Side-chain preferences of a minibinder against BAMEG_4213

The binder covers a patch of loops and short helical stretches on the Bacillus anthracis UPF0637 protein BAMEG_4213, where lysines, arginines and glutamates surround a few nonpolar side chains. All structures and binding changes described here are computed by a predictive model, not measured.

The target sequence is: MTLQTFKSTDFEVFTVDGLEERMSAIKTNIHPKLEALGEQFAAYLSKQTDENFFYHVAKHARRKVNPPNDTWVAFSTNKRGYKMLPHFQIGLWGTHAFIYFGLIYECPQKVETAHAFLEHLNDLKTNIPNDFVWSIDHTKPSVKLHKTLETEDLQKMIERLATVKKAELLVGIHISPEEFSAMTNEQFLAKIESTMQSLLPLYALCNR

The 91-residue binder, which docks through helices 3 and 4 and their connecting loop, starts as: MSWKEEVKKLDLSKFSKKVQKKIKKLVKEIFEAAKKGDTKEFNKKAMKFLMYVAENYPGIYDEANELAEQVFDLVWNAVMYLEEAKKRLAQ

Folding the sequences together gives this model.
Amino acid sequence: MTLQTFKSTDFEVFTVDGLEERMSAIKTNIHPKLEALGEQFAAYLSKQTDENFFYHVAKHARRKVNPPNDTWVAFSTNKRGYKMLPHFQIGLWGTHAFIYFGLIYECPQKVETAHAFLEHLNDLKTNIPNDFVWSIDHTKPSVKLHKTLETEDLQKMIERLATVKKAELLVGIHISPEEFSAMTNEQFLAKIESTMQSLLPLYALCNR
Amino acid sequence: MSWKEEVKKLDLSKFSKKVQKKIKKLVKEIFEAAKKGDTKEFNKKAMKFLMYVAENYPGIYDEANELAEQVFDLVWNAVMYLEEAKKRLAQ
Repeated sequence: MTLQTFKSTDFEVFTVDGLEERMSAIKTNIHPKLEALGEQFAAYLSKQTDENFFYHVAKHARRKVNPPNDTWVAFSTNKRGYKMLPHFQIGLWGTHAFIYFGLIYECPQKVETAHAFLEHLNDLKTNIPNDFVWSIDHTKPSVKLHKTLETEDLQKMIERLATVKKAELLVGIHISPEEFSAMTNEQFLAKIESTMQSLLPLYALCNR
Repeated sequence: MSWKEEVKKLDLSKFSKKVQKKIKKLVKEIFEAAKKGDTKEFNKKAMKFLMYVAENYPGIYDEANELAEQVFDLVWNAVMYLEEAKKRLAQ
């Protein structure tokens, strides 16, 4: 059976008003797809790294008033959580789909990882594809396009990861609803795979 | 000693005495690893502590939880001790 992925109408779920109403729409229309992507790409990452990857679908359990503006599945080597570890994500905002690798502020190894990234700074600048984007705050949709960064700009972002308590750093791609509507399911799955493959070297730097 | 001051910043009141004792032991181990400048041991101990708190918390444990913020602040301080120890050892 063909893996079912996001549909173009899934981006519209974030226009549903009300916390319970939006959560119901997310759980009905998006979570089964996140579970399916979770199973496939946890297996892919496990094979590529020779480690055990687990997937974690965002629950949004603590929200009392404000409906979520994004939702995702995360991938880490811990079956109980991901935020304390370097991790991959596949997810949706109303404005784009995203595939990321990175470290959020809760990850204690972010400082050591930043040092490793700085030791390989020129390789990062050269080898990360130009159409990739960088996020410094996983709660915001805004990002910086890799091709617009000088090496010194990237250096400053990584140094911030090492020195600022709430700093984080994620990298990957955005896919607009328009770009997504031009893709088949097979093209989307291939894009996820190629994106993760491009990011595996960064994961390897964290895994030391 | 400094781990004792750090653990006092955590509101452990929702945990049983047994769980509180284990949390305190895990905090001590984090700071001991940090003072040695042992990055691999530090990461292992920090993850064990973070997982133990999350697994044993009797409610929703997310970034909006006040204890989760206190735990994050504690671990960040321990990271700073680790970095200082690594600088000293590199001399």

Each variant is compared with the parent sequence, the best design up to that point. The first is A46V+V79W. Ala46 in helix 3 grazes target Pro108, while Val79 in helix 4 rests on target Pro108 and Val111. The pair is predicted to be neutral and is not kept. In a shifted pose, Val46 settles against Pro108 and Trp79 retains only Val111, so gain and loss may cancel.

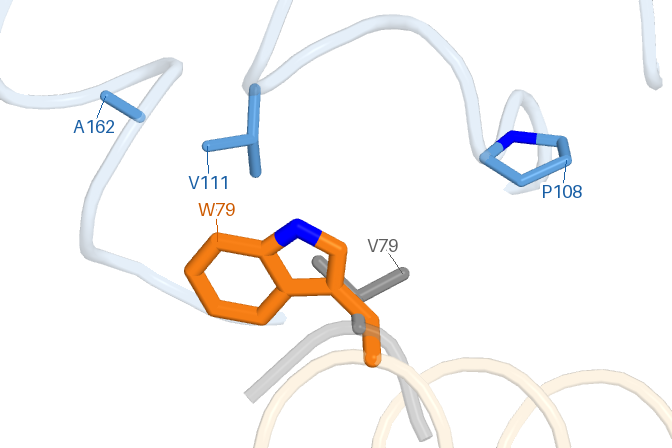
V79W, with the old side chain gray, the new one orange, and target Pro108, Val111 and Ala162 blue. Each close-up shows one of several predicted models, with close polar atoms joined by dashes; the discussion ignores those that don't recur across predictions.

In T39H+A64Y+W76Q, Thr39 of helix 3 initially touches target Glu112, loop residue Ala64 skims target Arg62, and Trp76 of helix 4 lies against target Lys110, Val111 and Thr163 through Lys165. Predicted affinity rises, and this becomes the parent sequence. The pose shifts, with His39 staying on Glu112, Tyr64 leaning on Arg62, and Gln76 hydrogen bonding to the target backbone at Tyr105 and Cys107. Any of the three edits could contribute.

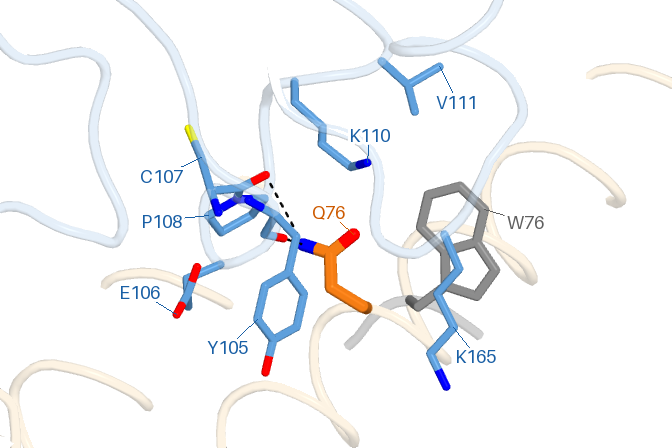
W76Q beside target Tyr105, Cys107 and Lys165.

Q76E puts a charge on that backbone-binding glutamine, which also touches target Tyr105 and Lys165. The edit is expected to hurt. Glu76 forms salt bridges with target Lys110 and Lys166 but gives up the original hydrogen bonds. A carboxylate lacks the amide's hydrogen bond donor, and the new charge pairs apparently do not compensate.

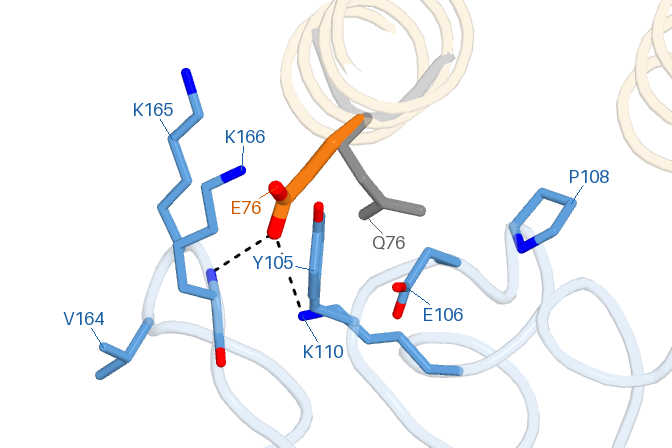
Q76E among target Tyr105, Lys110, Lys165 and Lys166.

E55Y replaces a helix 3 glutamate in marginal contact with target Arg80. The predicted effect is negative. Tyr55 finds no lasting partner, and binder Met51 loses target Asn78. Removing an acid near the arginine may sacrifice attraction that needs no close contact.

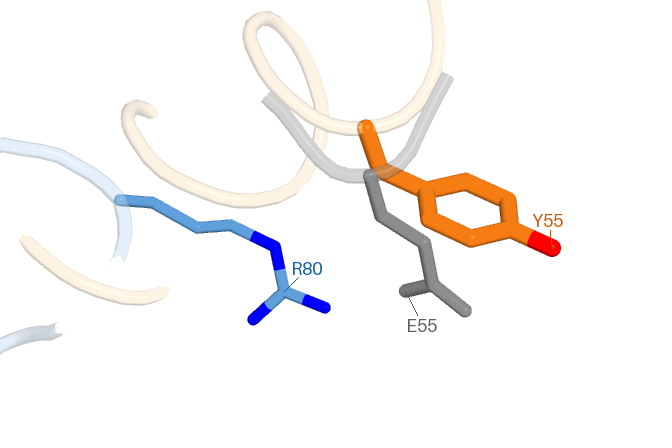
E55Y near target Arg80.

Y64N+N65Q alters the loop, where Tyr64 lies against target Arg62 and Asn65 only brushes it. This variant is predicted to be deleterious. Gln65 takes up the arginine contact while Asn64 scarcely reaches it. An amide may replace the ring poorly, although the cost could equally come from Gln65 or an altered loop shape.

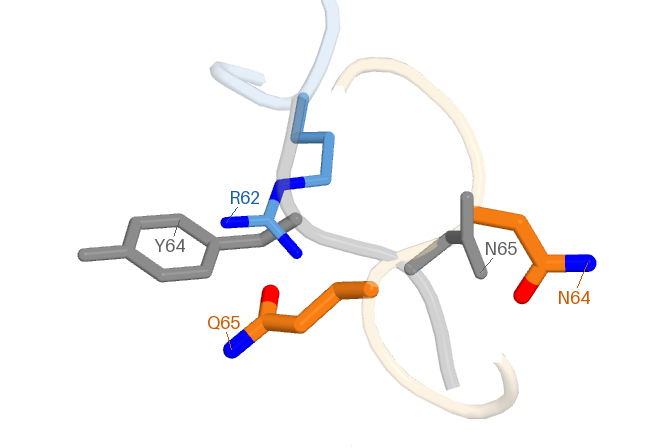
Y64N+N65Q at target Arg62, with the old binder laid onto the new pose.

N43Y+I60L changes Asn43, which meets target Gln109 from helix 3, and Ile60, a loop residue with no persistent target contact. Predicted affinity holds level, and the parent sequence stands. Tyr43 meets the same glutamine and Leu60 remains unengaged, which probably explains the similarity.

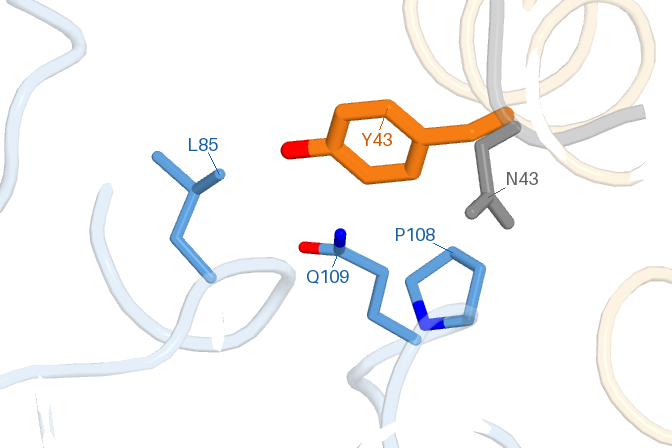
N43Y with target Leu85, Pro108 and Gln109.

E69A shortens a helix 4 glutamate that just reaches target Tyr105. It is expected to neither help nor hurt and is set aside. Ala69 has no regular partner, suggesting that the position contributes little in this pose.

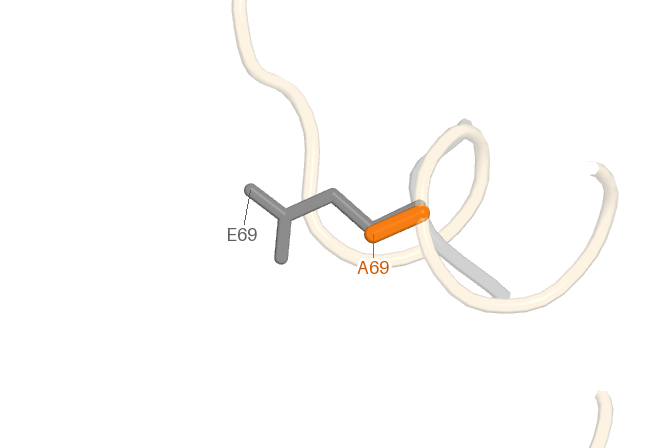
E69A, with no target residue close enough to be drawn.

Y64A+Q76W restores two starting residues, removing the ring on target Arg62 and the hydrogen bonds to target Tyr105 and Cys107. The predicted effect is neutral, so the parent sequence is retained. Ala64 disengages, while Trp76 returns to its site around target Val111. Broad tryptophan packing may offset the lost contacts, or His39, the only remaining difference from the start, may account for the earlier gain.

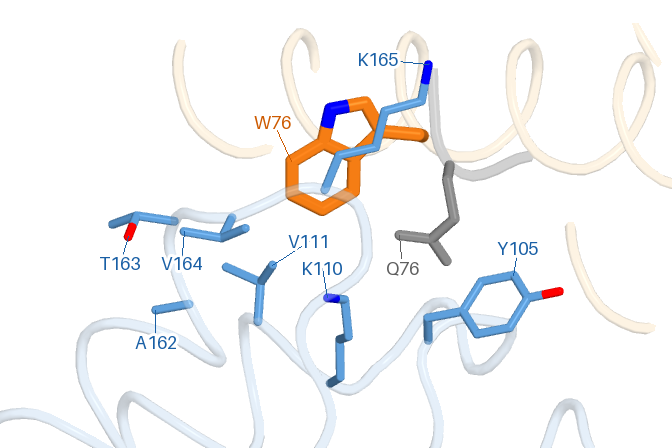
Q76W against target Lys110, Val111, Thr163, Val164 and Lys165.

Y61F removes the hydroxyl from a loop tyrosine resting on target Met84. Predicted affinity barely moves, and the edit is not adopted. Phe61 keeps the methionine contact, so the ring seems sufficient.

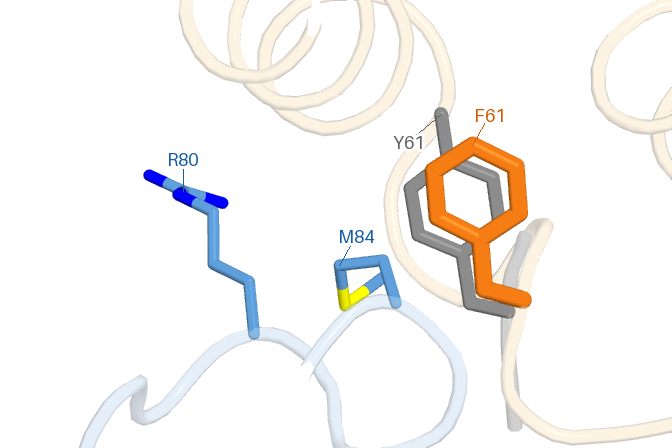
Y61F beside target Arg80 and Met84.

M51D+Q76W replaces Met51, which spans target Asn78, Arg80 and Met84 from helix 3, together with the backbone-binding Gln76. The combination is predicted to be beneficial and becomes the parent sequence. Asp51 hydrogen bonds to Asn78 and forms a salt bridge with Arg80, while Trp76 again covers target Lys110, Val111 and Thr163 through Lys165. An acid plausibly suits the polar, basic surroundings of position 51 better than methionine, but neither edit is tested alone.

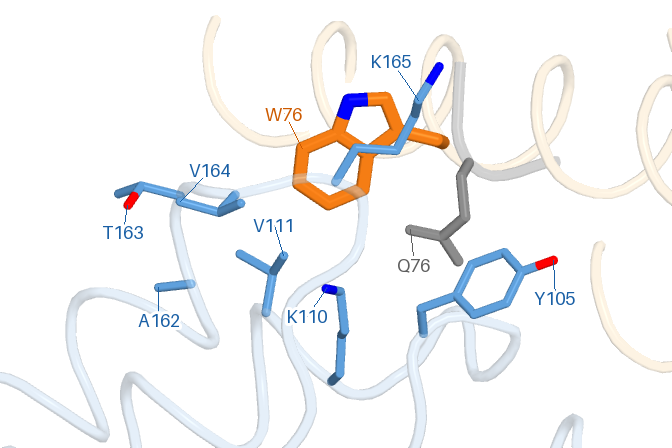
Q76W, from M51D+Q76W, with target Lys110, Val111 and Thr163 through Lys165.

L50F enlarges a helix 3 leucine lying against target Met84 and Pro108. Predicted affinity rises slightly, and the edit is carried forward. Phe50 touches the same two residues, perhaps filling the nonpolar space between them more completely.

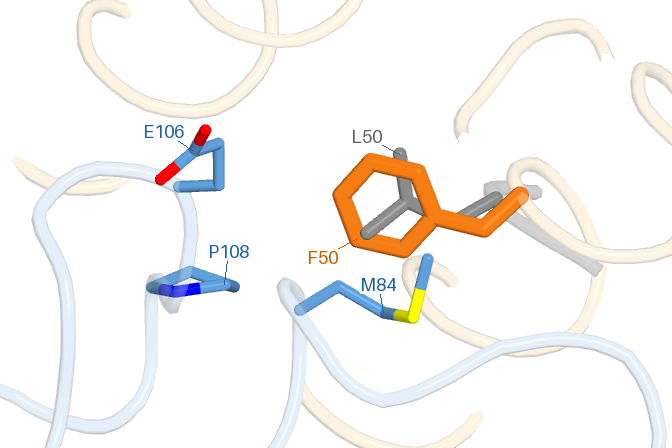
L50F with target Met84, Glu106 and Pro108.

H39S+Y64G+F72N removes three rings: His39 on target Glu112, Tyr64, now only grazing target Arg62, and Phe72 of helix 4 on target Glu106. The predicted effect is negligible, and the parent sequence remains. Asn72 still contacts Glu106, whereas Ser39 and Gly64 hardly reach their partners. None of these rings appears essential in this background.

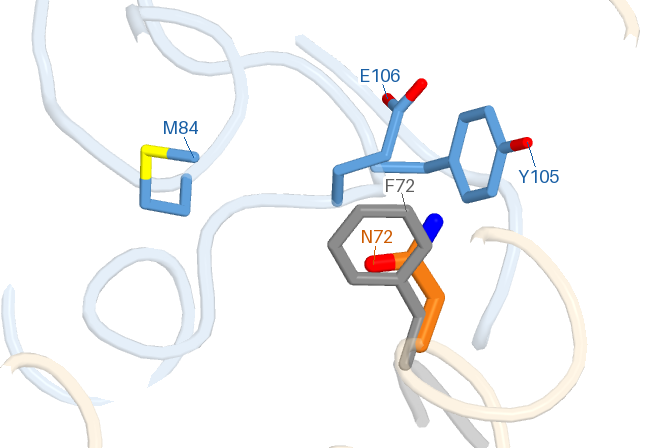
F72N near target Met84, Tyr105 and Glu106.

D51E+E63G+E69I changes three acids. Asp51 hydrogen bonds to target Asn78, and loop residue Glu63 touches target Arg62. Glu69 bonds to target Tyr105 and Lys166 but sits near the like charge of target Glu106. The variant is predicted to be neutral and is not kept. Glu51 preserves the hydrogen bond, while Gly63 and Ile69 largely disengage. Relief of repulsion may balance the lost attractions.

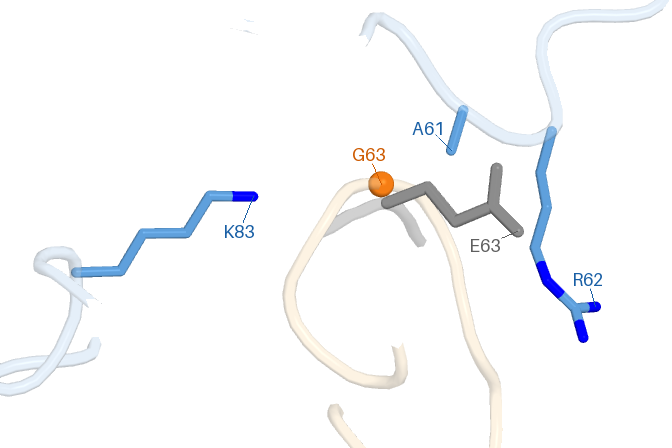
E63G near target Ala61, Arg62 and Lys83.

N43Y alone replaces an asparagine that now touches target Gln109 and hydrogen bonds to target Glu112. Expected binding is about the same, and Asn43 stays. Tyr43 keeps both interactions and adds packing against target Pro108 and Glu112. The contacts do not explain why this brings no gain.

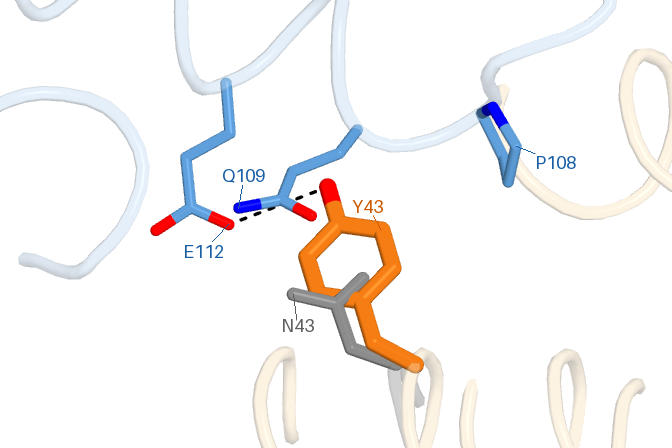
N43Y beside target Pro108, Gln109 and Glu112.

The best design is therefore T39H+L50F+M51D+A64Y, with Trp76 restored. Its interface is modelled with confidence, and its predicted binding is far better than that of the start. Its sequence is: MSWKEEVKKLDLSKFSKKVQKKIKKLVKEIFEAAKKGDHKEFNKKAMKFFDYVAENYPGIYDEYNELAEQVFDLVWNAVMYLEEAKKRLAQ

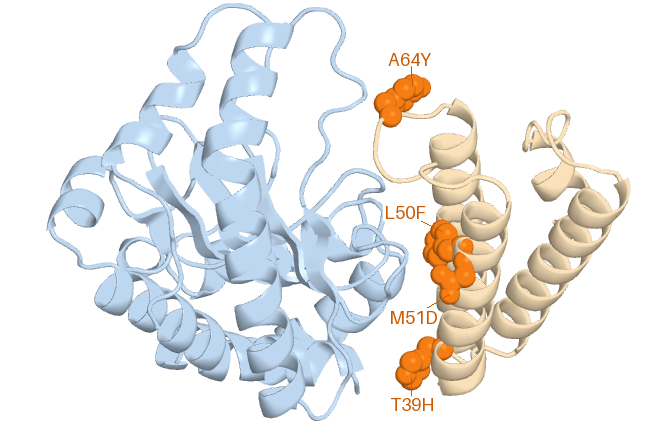
The final complex, with the target pale blue, the binder pale orange, and side chains that differ from the start as orange spheres.

The predictions favor a nonpolar center on the binder. Met47, Phe50 and an aromatic ring at 61 cover target Met84, while Phe50, Val75 and Val79 gather around target Pro108. Trp76 spreads from target Val111 to Lys165, although glutamine offers a hydrogen bonding alternative. Around this center they favor complementary polar groups: an acid at binder position 51 facing target Asn78 and Arg80, Asn43 on target Glu112, and the unvaried Asp73 and Glu83 on target Lys165 and His115, respectively.

Binder positions 39, 43, 63, 69 and 72 appear tolerant, as does 64 toward alanine or glycine, though much of this evidence comes from combined edits. The predictions disfavor glutamate at 76 despite its salt bridges, tyrosine in place of the acid at 55, and the loop combination Y64N+N65Q.